# A minibinder for a Patescibacteria Nudix hydrolase domain

Target, a Nudix hydrolase domain-containing protein from the Patescibacteria group: MKKNYAIYQVAFKIFLRKGNNVLFLKLSNKDTWDWPGGRADKNEGRVPIKKILAREIREELGSDIKYKIGKIAFQYRRKCNAKNLYNLITVYEGEYISGGIKLSNEHNTYQWLNPKKFRFNKRNYPNREEFAAFKEYLK

Starting binder, 72 residues: SLLAEMAQLFPDSDSDGGVDIEMQNKNQAVKGRLLKKDGNTVTVRYRVVDFRDGKVVSIINAVETFYVERRQ

Predicted complex (target, then binder):
């Protein structure tokens, strides 16, 4: 009766809109772009998902930002460094309301830009599944 | 510089403007509006705010033309 089910970490991110612009983050010391959010902790198995996302946003963007979390926008997977371990990322739609951003050390820059008016480079999104899901969502 | 990075982010299209970018790190905030793109140059109206220890130490508003490298 032992099942060989896949084991995933889970992460939640926000596709945060301010008018026609979306918030993008740049990882420190890399060309990789990202959206705010991160992984659920071990002790969060019973924590409501939007509260987990809110904790991640507070950690990455600070406590002064006000926003709303909406419905699921898209999903993708990322391979972890450990053998046979994957991260399932769920990206939520979000609406920026007000407040400043104070980045953690994980990211060195943020930008607001209109994703429908920019040609995103695959080098900023080395995960092909992520880039494909993002582009499909923008259609 | 952050301003130079912003200049590289404007699209390759021959749009006559209306594209806005905001960027920020711990040392600077920039806001820019594309006025014109012509070949490998962009003309941008921008505001740069410099920070030291979280406090504003300078603000510059200008219009400037930047050379941009094309990327694949």

The site lay along the target's strand from Asn108 to Leu113, with Lys18, Lys26, Trp33 and neighboring loops around it. The binder's first strand paired with this strand, Glu22 hydrogen bonding backbone to backbone with target Trp112, and Gln24 with Tyr110. From the binder's first helix, Glu5 formed a salt bridge with target Lys26 and Leu9 rested against Trp33.

All structures and binding changes here were computed by a model that assessed predicted interfaces, and none was measured. Each mutant was compared with the template, the best design up to that point.

## The first helix and its flanking loops

P11V/S15D was predicted to be neutral and was not kept. Binder Val11 lost proline's faint contact with target Lys117, while Asp15, in the loop after the helix, gained a salt bridge to that lysine. Binder Asp12 and Asp14 also formed backbone hydrogen bonds with target Arg119 and Lys117, respectively, and Asp14 paired with the charge of Arg119. These additions brought no net gain.

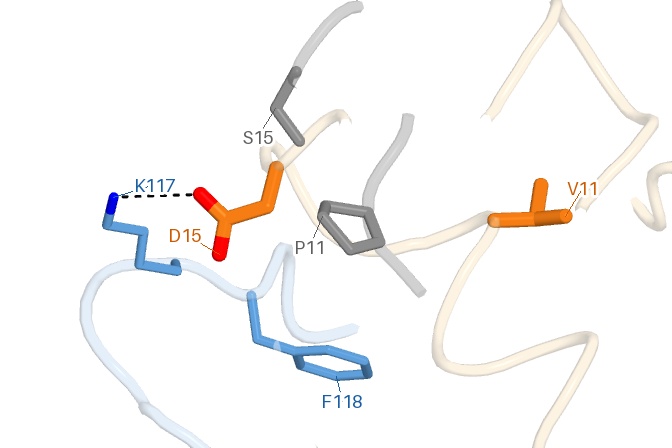
P11V/S15D near target Lys117 and Phe118, with old side chains in gray, new ones in orange and target residues in blue. Each close-up shows one of several predicted models, with close polar atoms joined by dashes; the discussion ignores those that don't recur across predictions.

With E5K/N25Y, the modelled interaction got much weaker, and the binder could no longer be placed reliably. Lysine at binder position 5 replaced the acidic partner of target Lys26 with a like charge. Tyrosine at 25 put a bulky ring where asparagine had only brushed target Asn108 and Thr109. Either could have caused the loss.

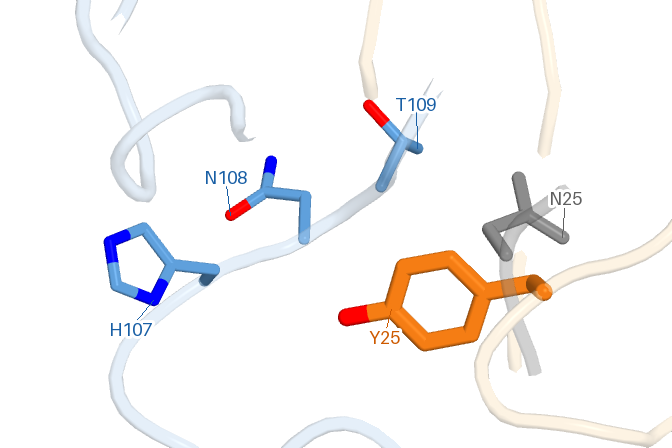
N25Y beside target His107, Asn108 and Thr109.

F10Y was computed to be unfavorable, leaving the binding pose uncertain. Phe10, on the binder's helix, had no persistent target contact, so the contacts did not explain the cost of adding a hydroxyl.

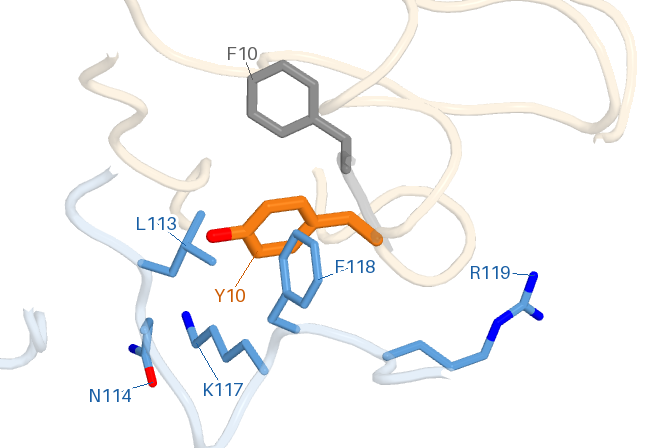
F10Y with target Leu113, Asn114, Lys117, Phe118 and Arg119.

K26Q left predicted affinity unchanged. This binder position lay in the loop after the first strand, and neither lysine nor glutamine engaged the target. The starting design remained the template.

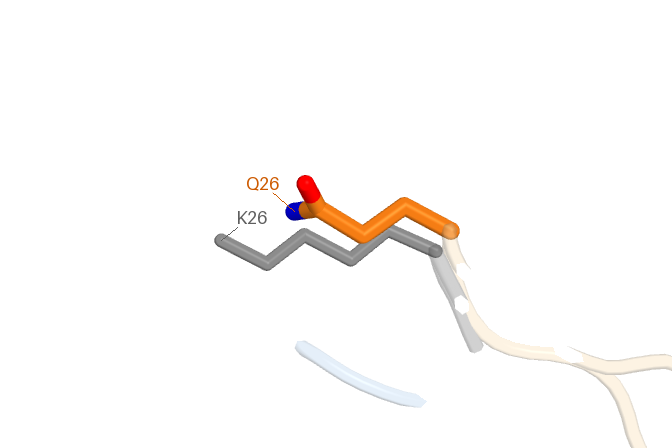
K26Q, with no target residue close enough to draw.

D14K came out far ahead in the prediction and became the template. Asp14 had made no steady contact from the binder's loop. Lys14 lay against target Lys116, Lys117, Phe118 and Arg119, hydrogen bonded to the backbone of Lys116, and paired its own backbone with that of Lys117. Binder Asp12 and Ser13 also gained backbone hydrogen bonds to Arg119, and Asp12 formed a salt bridge with Arg123.

Charge alone would have argued against lysine beside such a basic loop. Its long aliphatic stem probably supplied packing that aspartate could not, while its amine reached a backbone carbonyl. Similar backbone pairing had appeared in P11V/S15D without benefit, which also pointed to the side chain.

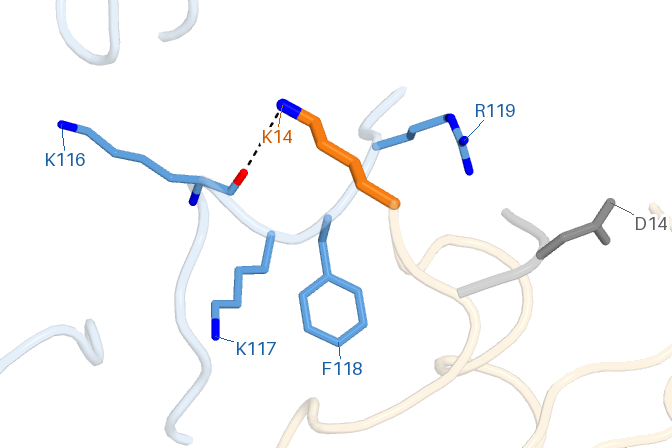
D14K with target Lys116, Lys117, Phe118 and Arg119, the old binder overlaid on the new pose.

## The helix and the binder's tail

L2F was predicted to be strongly deleterious, and no dependable pose emerged. Leu2, near the start of the binder's helix, had only grazed target Thr109. A rigid aromatic ring may have crowded this edge of the interface, though so light a contact offered little evidence.

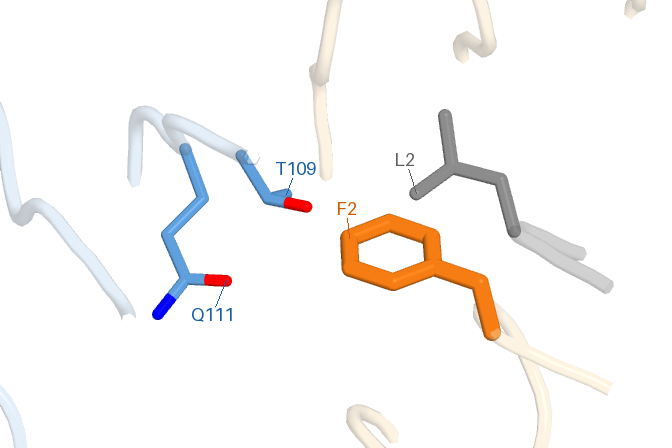
L2F overlaid on the template's pose, near target Thr109 and Gln111.

For R71K, the prediction was essentially level with the template. Arg71, in the binder's tail, had formed a salt bridge with target Asp31 and leaned against Arg123 despite their like charges. Lysine lost both contacts and kept the unfavorable proximity, suggesting that they had contributed little. Arginine was retained.

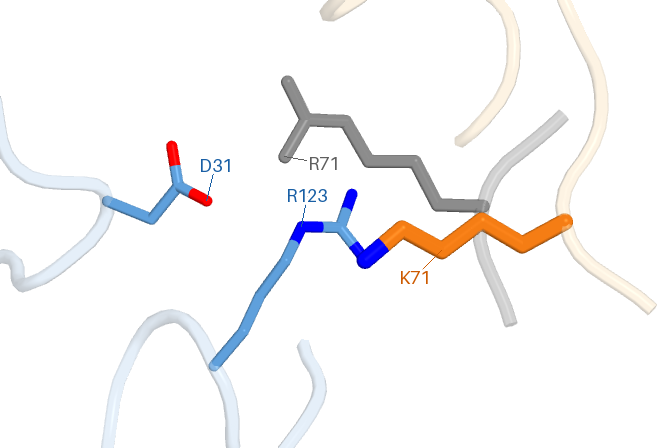
R71K with target Asp31 and Arg123.

Q8R/F10Y was computed to be favorable and was carried forward, together with Lys14, as the new template. Neither helix mutation made a lasting target contact. Binder position 10 lost its slight touch on target Phe118, and Lys14 stopped packing against Lys116, so the contacts did not account for the gain. F10Y had been unfavorable in the starting design, but both position 8 and position 14 now differed, and neither new mutation could be credited alone.

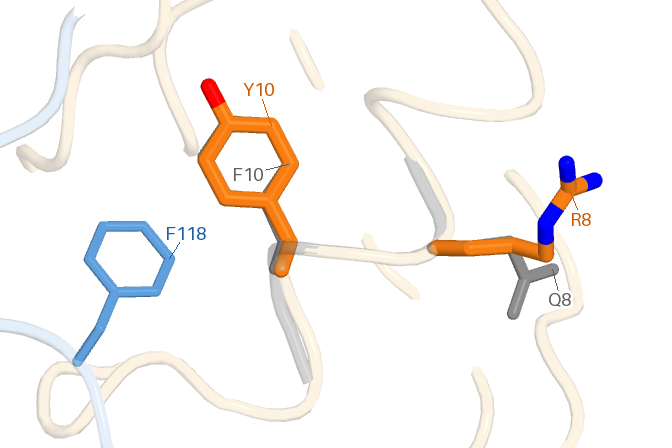
Q8R/F10Y with target Phe118.

## The binder's loop and paired strand

S15E/F66T fell far behind in the prediction, with no well-defined pose. Binder Ser15 had lightly touched target Lys117, while Phe66, on the fourth strand, had no stable target contact. Glutamate added length and charge to the loop, and threonine removed a large hydrophobic group that might have supported the binder's fold. This mutant could not separate the two effects.

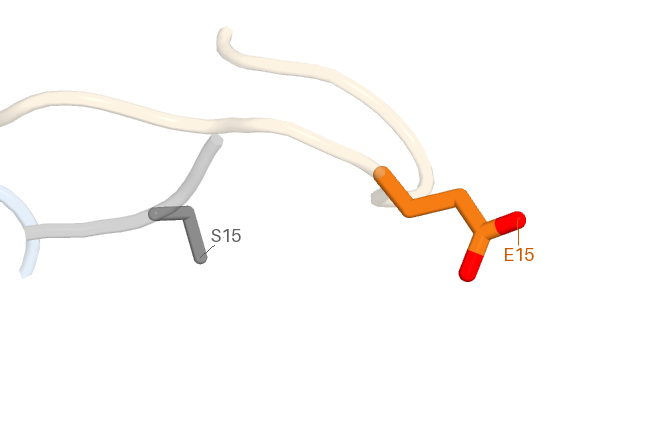
S15E overlaid on the template's pose, with no target residue close enough to draw.

Predicted affinity was much lower for D12H/E22T, whose placement was also unreliable. Binder Asp12 had paired with target Arg123 and the backbone of Arg119. Glu22 had formed a salt bridge with target Lys18, besides packing and pairing with Trp112. Removing both acids plausibly cost both salt bridges, but their separate importance remained unknown.

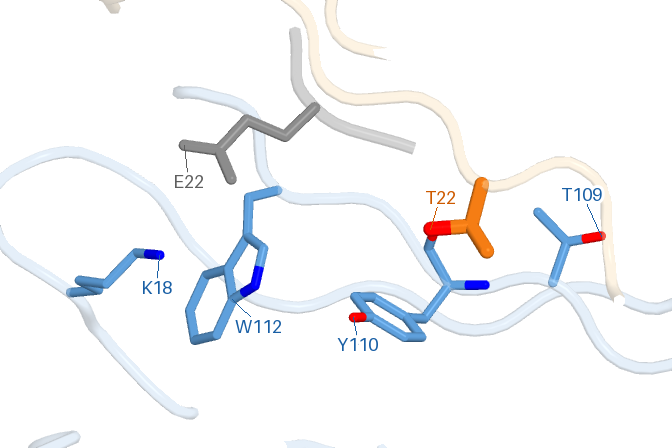
E22T overlaid on the template's pose, with target Lys18, Thr109, Tyr110 and Trp112.

N25Q made no appreciable difference to the modelled interaction and was not adopted. At the end of the binder's first strand, the longer glutamine turned a glancing contact into packing and a hydrogen bond with target Thr109. Such a bond may do little more than replace one to water.

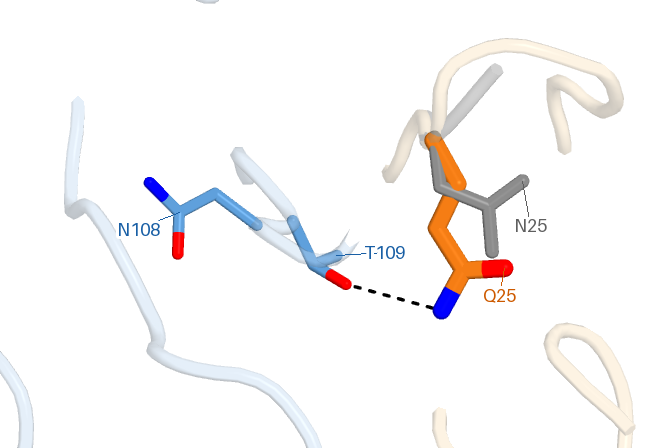
N25Q beside target Asn108 and Thr109.

S13T/E22D was computed to be highly unfavorable and gave no trustworthy pose. Binder Ser13 had sat against target Phe118 and hydrogen bonded through its backbone to Arg119, so a branched threonine may have fitted poorly. Asp22 kept the negative charge, but on a shorter side chain that might not reach target Lys18 or cover Trp112. Both mutations were chemically conservative, and either could have been responsible.

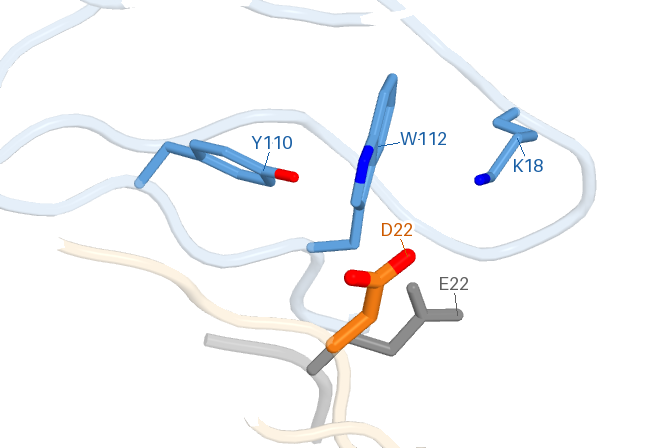
E22D with target Lys18, Tyr110 and Trp112.

S15E alone made the modelled interaction far weaker, again without a settled pose. It was therefore sufficient for a loss like that of S15E/F66T, leaving the effect of F66T unresolved. Serine's slight contact with target Lys117 did not explain this. Nor was negative charge an adequate explanation, since Asp15 had been tolerated alongside P11V in the starting design. Glutamate's length, or the changed setting next to binder Lys14, may have mattered.

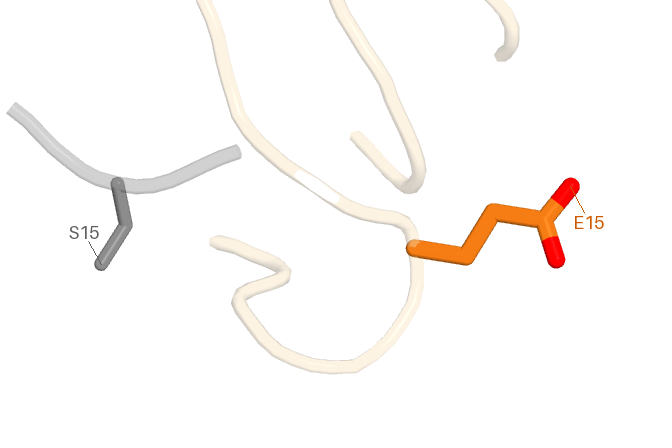
S15E alone on the template's pose, with no target residue near enough to show.

## The helix end and the binder's sheet

P11V/N61D was neutral in the prediction and was set aside. Binder Val11 gave up proline's marginal contact with target Arg119, while neighboring Tyr10 settled against Phe118. Position 61, on the binder's fourth strand, stayed clear of the target as either residue.

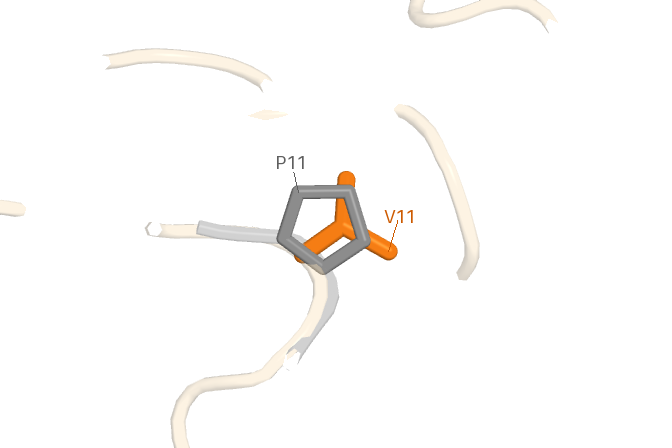
P11V, with no target residue close enough to draw.

Predicted affinity also held steady with I60K, and the template stood. Neither side chain at this fourth-strand position engaged the target. The salt bridge between binder Asp12 and target Arg123 disappeared without an evident penalty, suggesting that it was dispensable.

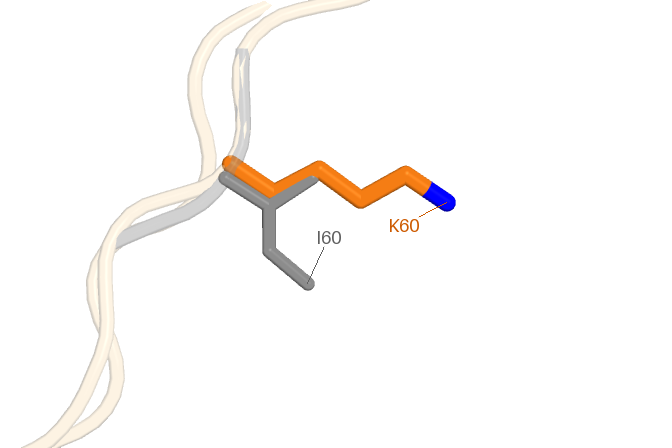
I60K, with no target residue within drawing range.

I21P/E22M was predicted to be severely deleterious, and the pose became uncertain. Binder Ile21 had packed against target Phe118. Proline has no backbone NH and suits strands poorly, so it may have distorted the segment paired with the target. Methionine at 22 could not preserve the salt bridge to target Lys18. Once more, the loss of Glu22 was confounded with another mutation.

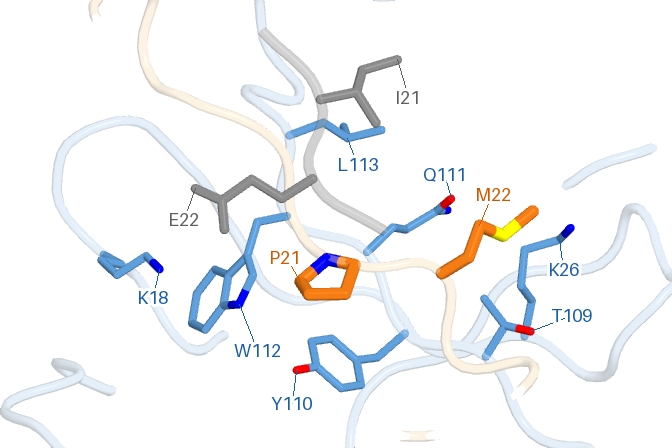
I21P/E22M overlaid on the template's pose, with target Lys18, Lys26 and Thr109 through Leu113.

P11A came out even in the prediction and was not kept. Alanine retained the faint contact with target Arg119. Binder Leu9 gained packing on target Leu113 and Phe118, and Tyr10 on Phe118, while Val19 lost its contact with Lys117. Packing apparently shifted without improving overall.

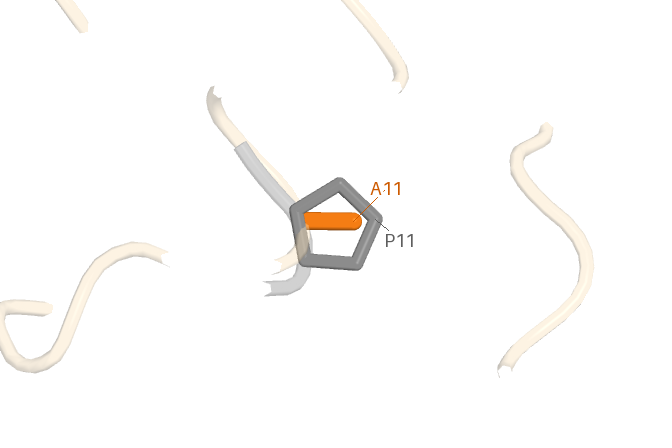
P11A, with no target residue close enough to draw.

With K31T, predicted affinity dropped sharply and no reliable pose remained. Lys31, on the binder's second strand, had made no consistent target contact. An effect on the binder's own structure was possible, but the interface offered no explanation.

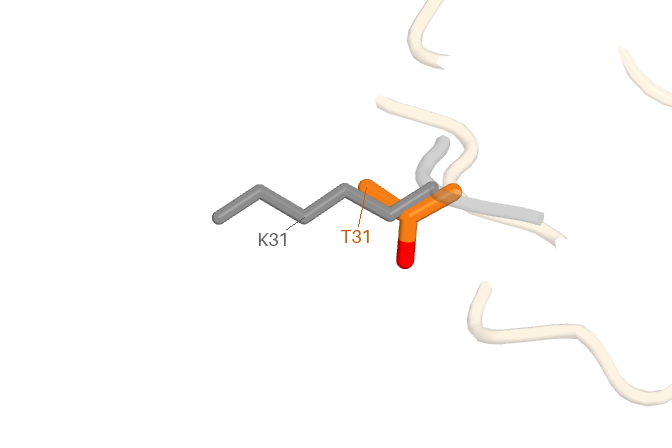
K31T, with no target residue near enough to show.

## The resulting complex

The best design was Q8R/F10Y/D14K, which had a confidently modelled interface and came out far ahead of the starting binder in the prediction.

Its sequence: SLLAEMARLYPDSKSDGGVDIEMQNKNQAVKGRLLKKDGNTVTVRYRVVDFRDGKVVSIINAVETFYVERRQ

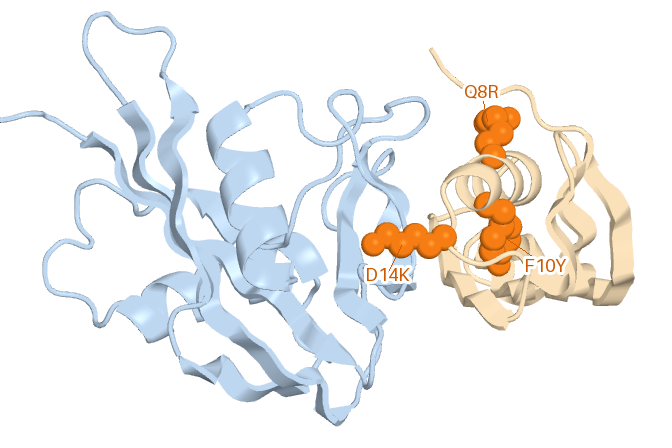
The final complex, with the target in pale blue, the binder in pale orange and side chains that differ from the start as orange spheres.

## What the target wants

The predictions favored a binder that paired with the target's Tyr110–Trp112 strand and also lay along its Lys117–Arg119 loop. The clearest gain came from the long side chain of binder Lys14 against that loop. Small Ser13 and hydrophobic Val19 and Ile21 surrounded target Phe118. On the paired strand, Glu22 supplied a long acid for target Lys18, Met23 packed on Gln111, and Gln24 hydrogen bonded to Tyr110. From the helix, Glu5 offered an acid to target Lys26 and Leu9 a hydrophobic surface to Trp33.

The predictions supported keeping Arg8 and Tyr10 as a pair and leaving Glu22 in place, although Glu22 was never mutated alone. They disfavored phenylalanine at binder position 2, glutamate at 15 and threonine at 31. Lysine at 5, histidine at 12, threonine at 13, proline at 21 and tyrosine at 25 were suspect only as members of unfavorable pairs. Positions 11, 26, 60, 61 and 71 tolerated the substitutions tried, and an added hydrogen bond or salt bridge did not by itself ensure higher predicted affinity.